# Substitutions in a minibinder against the thioesterase FadM

The target is the long-chain acyl-CoA thioesterase FadM from Candidatus Cloacimonadota: MIFEFRKRIYGYECDVYGHLNNANYLQILECARSEAMLEMDMSITRMRERNLQIFIRSFSLDYRKAIDLEEVIIVRSWYDKLTRVKGHWIQEILNSRQELCFRAEMIVVFASEGRSQRLPQDVYELFLSYKEPASDADPER

The starting design is an 82-residue minibinder: GKVTIEFDSEMLRLAGKLDMLLWKILALLEALRENPGGDPEERERLERELREARREYFEAKAELDRMIEEQIRRYQEEERQQ

Here is the predicted structure of the unmutated complex.
Amino acid sequence: MIFEFRKRIYGYECDVYGHLNNANYLQILECARSEAMLEMDMSITRMRERNLQIFIRSFSLDYRKAIDLEEVIIVRSWYDKLTRVKGHWIQEILNSRQELCFRAEMIVVFASEGRSQRLPQDVYELFLSYKEPASDADPER
Amino acid sequence: GKVTIEFDSEMLRLAGKLDMLLWKILALLEALRENPGGDPEERERLERELREARREYFEAKAELDRMIEEQIRRYQEEERQQ
Repeated sequence: MIFEFRKRIYGYECDVYGHLNNANYLQILECARSEAMLEMDMSITRMRERNLQIFIRSFSLDYRKAIDLEEVIIVRSWYDKLTRVKGHWIQEILNSRQELCFRAEMIVVFASEGRSQRLPQDVYELFLSYKEPASDADPER
Repeated sequence: GKVTIEFDSEMLRLAGKLDMLLWKILALLEALRENPGGDPEERERLERELREARREYFEAKAELDRMIEEQIRRYQEEERQQ
């Protein structure tokens, strides 16, 4: 499943030139991931009940085009790799003209009480049901 | 341009602290909702703990965000000097 999060860009998020500030990209991505988790019925309360934490281990960010003040963007979010111990998230930001402005790739790890954990079988099956097919080759360099 | 960041041990520590504070905040909110007519001293204690937990959460969040932003900025500065 590709999750979508729609947002208008406002002045407090921009630099003096009216472009989305680089730091605020990550905040918008976090909102989009939180909304995706809620769509998978995995609220913060549910994660606490399951003693489930998800940490970003690393990310790669690709700033391609500036995003302008008052632009309406779509954040597309999905994961194409999932094991019981880690996942690979992809997030893309499109502008109102459907141009790819930004791409992020993230390695996330699953934990409980700060220690690595294997996902419980039912949580793993739930997350697996939303996974996109992996791209077997890395088609873009 | 592309930026690649790995979370170091301090960034992971802050991320873990944020999760623990968020769970504490949720538990305090649940305790306050479950006993609206409860003991006034207990309610005041819970409200004080909630204010403190929220303050700690925002401080840790700001620090983690600052560390991430600084690593991105340094990465981009190094790219320009290549």

The site comprises a target strand running from Q53 to Y63, the preceding loop, and helical residues around A23 to E30 and I44 to R48. The binder's first strand pairs with the target strand through backbone hydrogen bonds, and its two helices lie against the neighbouring surface. All structures and binding effects described here come from computation, not from experiment. Each candidate is built on the running best, initially the starting design, and compared with it.

## The paired strand and the flanking helices

The binder is changed by I5A and E30I, and what follows for predicted binding is severe impairment. In the starting design, binder I5 pairs with the backbone of target F59 and packs against that residue, while binder E30 forms a salt bridge with target R48. The candidate yields no reliable bound structure. Losing either the nonpolar bulk or the charge could be responsible.

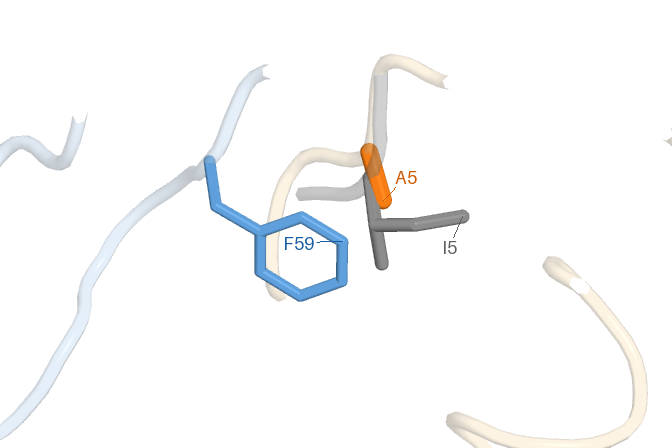
Binder I5A beside target F59, with the old side chain in gray, the new one in orange and target residues in blue. Throughout, dashed lines are the polar contacts of just the one model drawn; the text counts only contacts that most of the models share.

For K61H in the second helix, the computed outcome is about flat for binding. The lysine forms a salt bridge with target E30, which histidine only grazes. That ion pair therefore appears dispensable, at least when a polar residue remains. The starting design is retained.

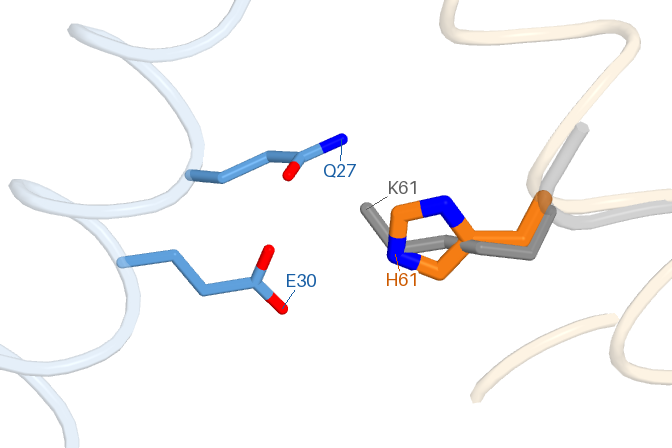
Binder K61H with target Q27 and E30.

Given V3Y and K61D, the variant is expected to fall far short of the running best in binding the target. Binder V3 pairs with the backbone of target L61, but the candidate cannot be placed with confidence. Tyrosine may crowd the paired strands, and aspartate may repel target E30; the effects are not separable here.

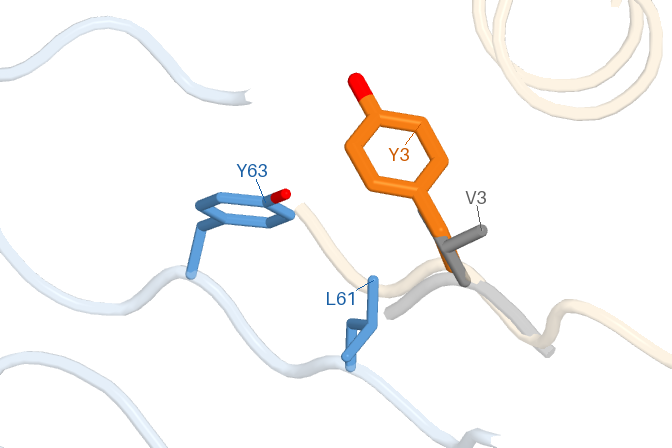
Binder V3Y with target L61 and Y63.

Predicted affinity following I72F turns out lower. The isoleucine, in the second helix, lightly touches target L26, L61 and Y63. Phenylalanine packs against Y63, but binder F7 loses its packing on target I56. The larger ring may gain its local contact at the expense of the fit elsewhere.

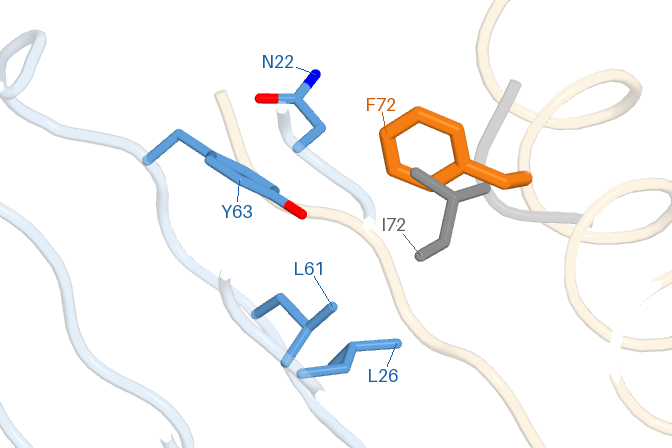
Binder I72F with target N22, L26, L61 and Y63.

## The N-terminal strand and its surroundings

Relative to the running best, G1L with T4D strengthens the modelled association. Leucine keeps the backbone hydrogen bond to target Y63 and adds side-chain packing that glycine cannot offer. Aspartate hydrogen-bonds to target S60, which threonine only brushes, and binder V3 now packs on target L61. Either substitution could contribute, and both are carried forward in the new running best.

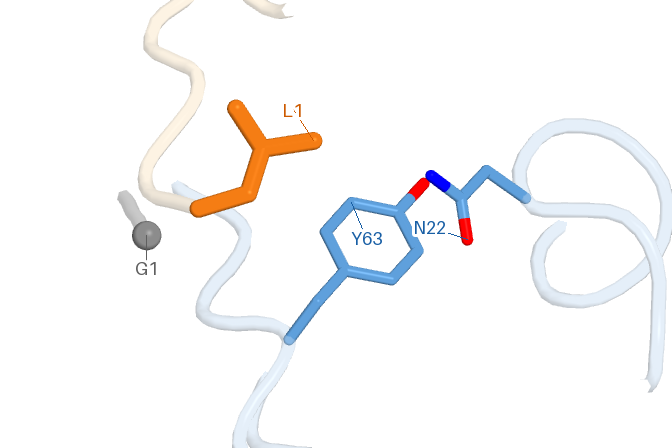
Binder G1L with target N22 and Y63.

With K61V, what follows for predicted binding is impairment. In this background the lysine only skims target Q27 and E30, and valine makes no lasting contact. So small a change in contacts explains little. Since histidine is tolerated, the position may prefer a polar side chain, or valine may suit the helix poorly.

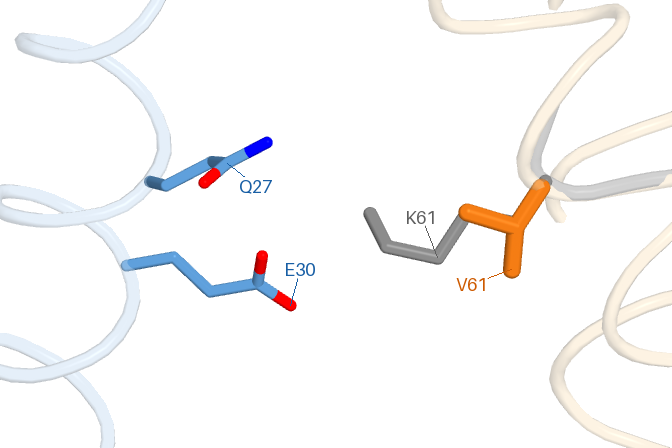
Binder K61V with target Q27 and E30.

The reversion L1G is computed to be negative for binding. The backbone bond to target Y63 survives, but the packing on Y63 disappears, as does that of binder V3 on target L61. Because D4 is still present, this candidate isolates a contribution from leucine, which plausibly helps seat the end of the strand.

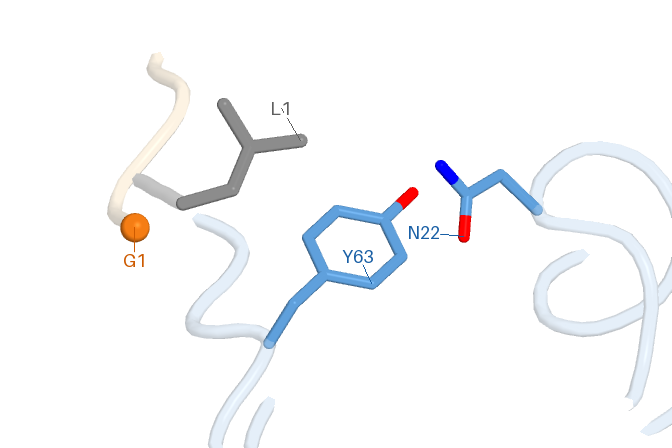
Binder L1G with target N22 and Y63.

Given V3I, the variant is expected to bind less well than the running best. Isoleucine preserves the backbone pairing with target L61, but its packing shifts from L61 to Y63. Even one added carbon seems to alter how the side chain fits between the strands.

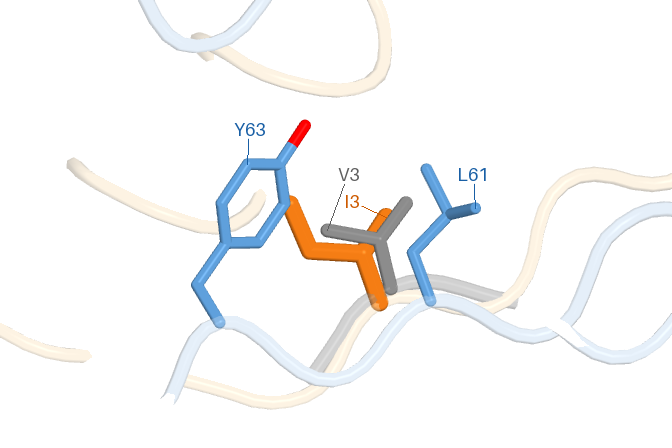
Binder V3I with target L61 and Y63.

Predicted affinity following V3G turns out much lower. Where valine both pairs with and packs on target L61, glycine leaves the complex without a dependable binding mode. Removing the side chain probably costs both nonpolar contact and strand rigidity. Together with V3I, this suggests a narrow size preference.

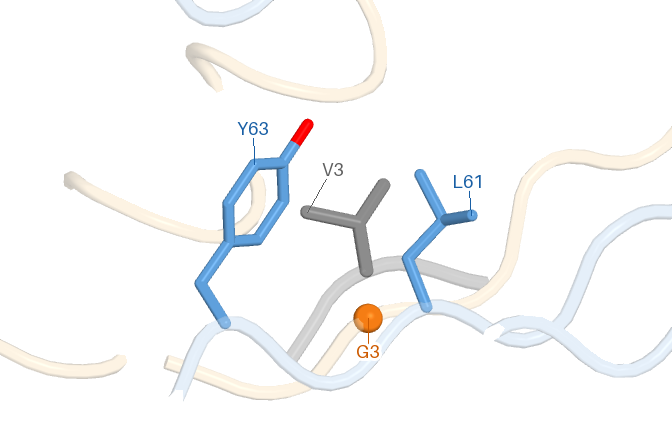
Binder V3G with target L61 and Y63.

## Contacts along the target strand and helices

Relative to the running best, L12K with Q76V leaves the modelled association essentially unaltered. Binder L12, in the first helix, lightly touches target F55, I56 and R57. Lysine packs on R57 but brings like charges together, which may cancel any benefit. Position 76 only grazes target N22 with either residue, and binder V3 gains packing on target Y63. Neither substitution is kept.

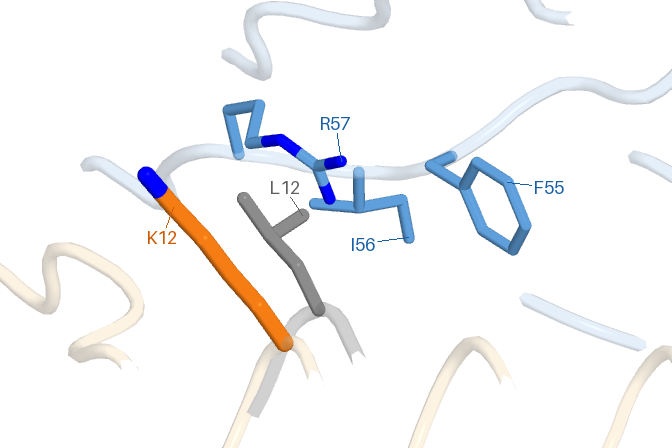
Binder L12K with target F55, I56 and R57.

The binder is changed by K2R, with no net effect on predicted binding. Arginine retains the lysine's packing on target D62 and adds a salt bridge to it. An ion pair at the strand's edge may gain little over hydration of the separate charges, and lysine stays.

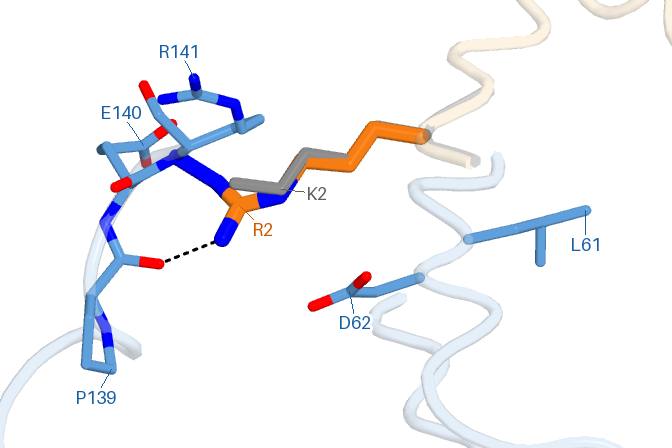
Binder K2R with target L61, D62 and the C-terminal residues P139 to R141.

For A15Q, the computed outcome is positive for binding. Alanine, in the first helix, packs only on target F55. Glutamine packs on F55 and I56 and hydrogen-bonds to the I56 backbone, while binder L12 also gains packing on F55. The longer side chain apparently reaches a polar group on the target strand that alanine cannot. Q15 joins the running best.

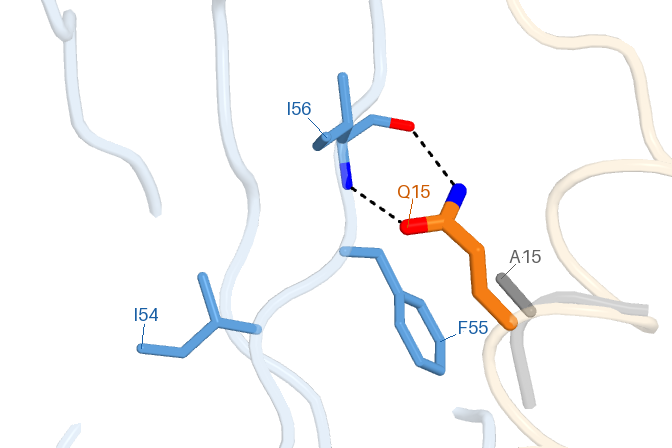
Binder A15Q with target I54, F55 and I56.

Given D65E, the variant is expected roughly to equal the running best. The aspartate, in the second helix, hydrogen-bonds to target Q27, whereas the longer glutamate makes only glancing contact. The bond seems to contribute little, and the substitution is not adopted.

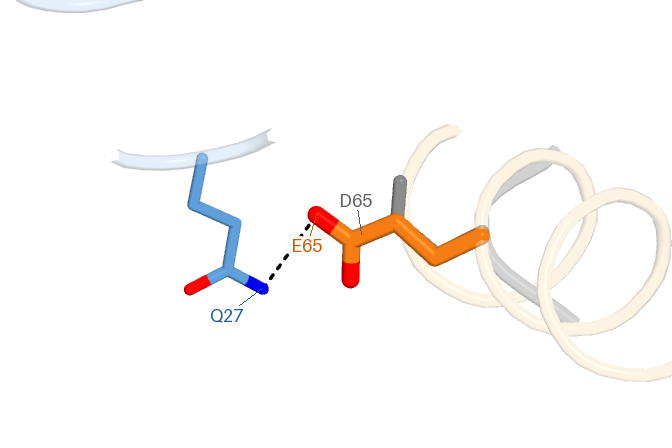
Binder D65E with target Q27.

Predicted affinity following E30I and I72T turns out lower. Binder position 30 loses its salt bridge to target R48, and position 72 loses its light contacts with target N22, A23, L26, L61 and Y63. Binder W23 also gives up packing on target N51, L52 and Q53, although binder V3 gains contact with target Y63. Both helices seem to loosen, but the cost cannot be assigned to either substitution alone.

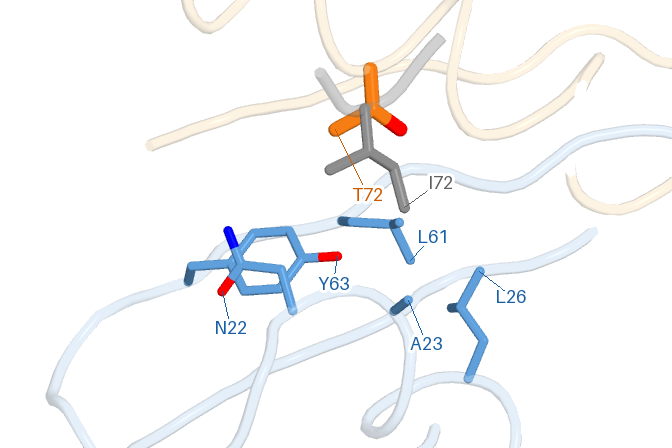
Binder I72T with target N22, A23, L26, L61 and Y63.

## The first helix and the strand terminus

Relative to the running best, W23D weakens the modelled association. Tryptophan spreads over target R48, N51, L52 and Q53, while aspartate reaches only R48. The salt bridge from binder E30 to R48 and the packing of binder L12 on target F55 also vanish. A negative charge near the arginine appears to be a poor replacement for a broad aromatic surface.

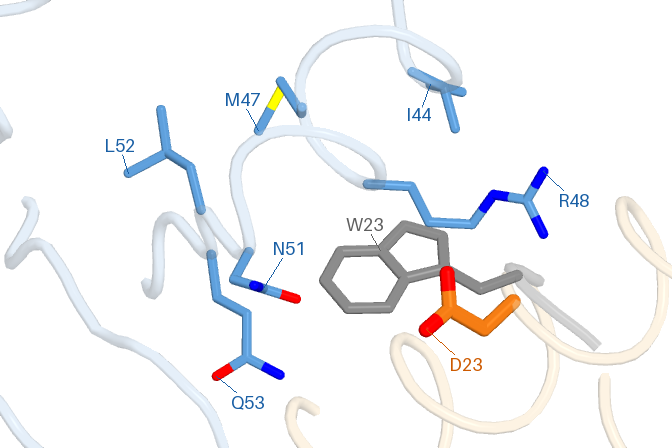
Binder W23D with target I44, M47, R48, N51, L52 and Q53.

With L1V, what follows for predicted binding is impairment. Valine keeps the backbone bond to target Y63 but does not pack on it. Binder V3 loses its packing on target L61, and a gain by binder I5 on target F59 does not compensate. The resemblance to L1G suggests that leucine's reach matters, beyond its being nonpolar.

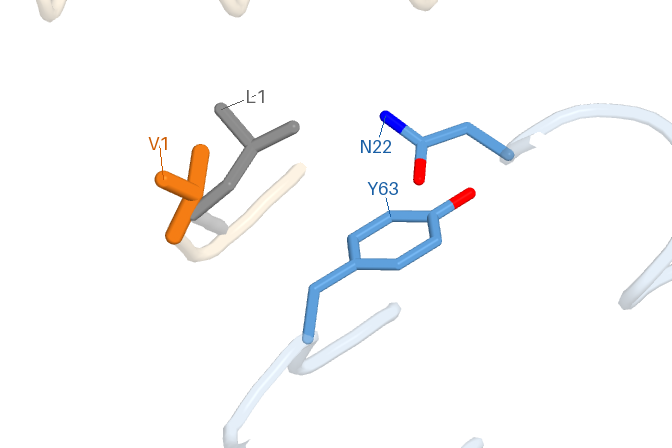
Binder L1V with target N22 and Y63.

For V3L with G16E, the computed outcome is negative for binding. Leucine keeps the backbone pairing and packs on target L61 and Y63, and glutamate packs on target F55 and G114, whereas glycine barely reaches Q53 and F55. However, binder D19 loses its hydrogen bond and packing with target Q53, and binder L12 leaves F55. Added bulk may displace the first helix, though neither substitution is tested alone.

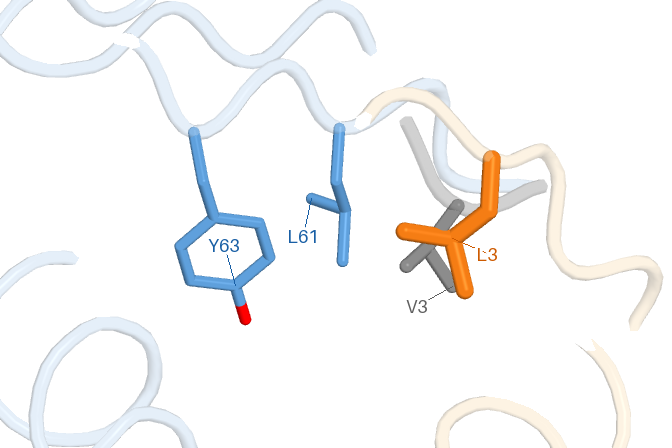
Binder V3L with target L61 and Y63.

Given D19W, the variant is expected to surpass the running best in binding the target. Aspartate engages only target Q53, by a hydrogen bond and packing. Tryptophan packs on target I44, M47, Q53, I54 and F55 and hydrogen-bonds to the I54 backbone. This largely nonpolar patch plausibly suits an indole, which covers it while still offering a hydrogen-bond donor. Although binder L12 loses its packing on F55, W19 is carried forward.

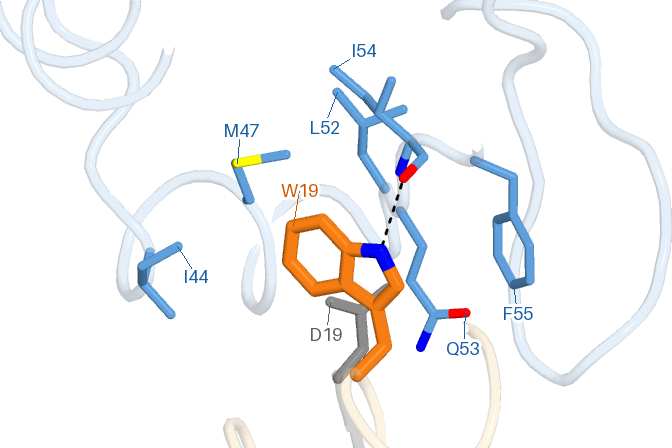
Binder D19W with target I44, M47, L52, Q53, I54 and F55.

Predicted affinity following L1G and K2R turns out about unchanged. Glycine again keeps the backbone bond while forfeiting packing on target Y63, and binder V3 loses its packing on target L61. Arginine hydrogen-bonds to target S60 in place of the lysine's contact with D62, and binder I72 gains packing on target L61. These gains, or the presence of Q15 and W19, may offset the cost seen for L1G alone. The running best stands.

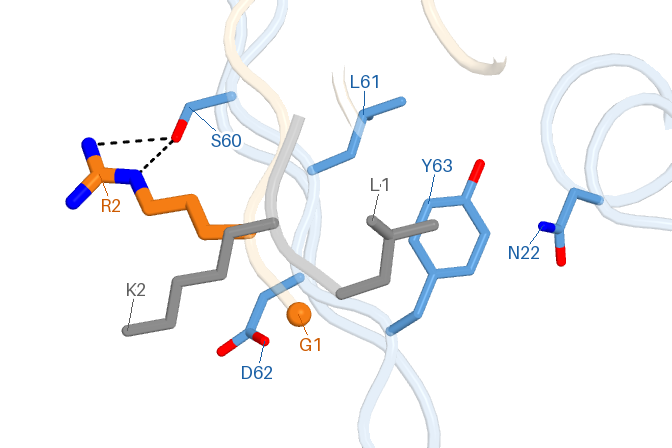
Binder L1G and K2R with target N22, S60, L61, D62 and Y63.

## What the target asks of a binder

The best design carries G1L, T4D, A15Q and D19W. It is predicted to bind far better than the starting design, and its interface is modelled with confidence.

Its sequence is: LKVDIEFDSEMLRLQGKLWMLLWKILALLEALRENPGGDPEERERLERELREARREYFEAKAELDRMIEEQIRRYQEEERQQ

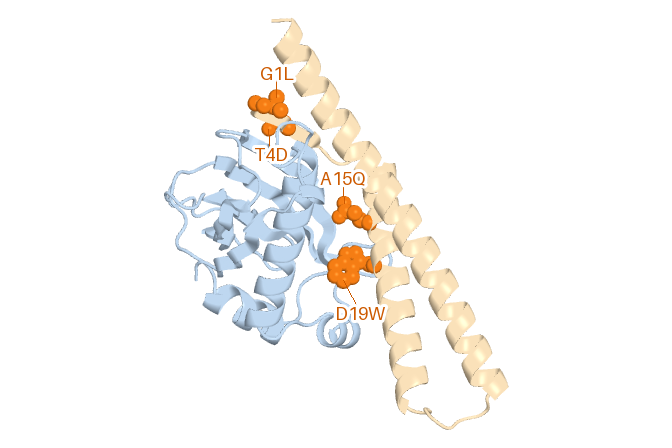
The whole final complex, with the target in pale blue, the binder in pale orange and side chains that differ from the start as orange spheres.

The predictions favor a binder strand whose positions 1, 3, 5 and 7 pair with the backbone of target Y63, L61, F59 and R57. Valine is preferred at binder position 3, where glycine is very costly and no candidate with a larger residue matches it. Leucine at position 1 helps by packing on target Y63, although that need appears to depend on context. Binder I5 and D4 are reasonable to keep, but neither is tested in isolation.

On the first helix, the predictions favor side chains that combine packing with a hydrogen bond to the target backbone: glutamine at position 15 against target F55 and I56, and tryptophan at position 19 between target I44, M47 and the strand. Tryptophan at position 23 covers target R48 through Q53 and is preferred to aspartate. The neighbouring salt bridge from binder E30 to target R48 is absent from several candidates predicted to be weaker, though its own contribution is unresolved.

On the second helix, the predictions favor keeping isoleucine over phenylalanine at position 72, and lysine or histidine over valine at position 61. Adding a salt bridge to target D62, or giving up a polar contact with target Q27 or E30, need not change computed binding. Extra bulk is best avoided where it gains a local contact but disturbs packing elsewhere.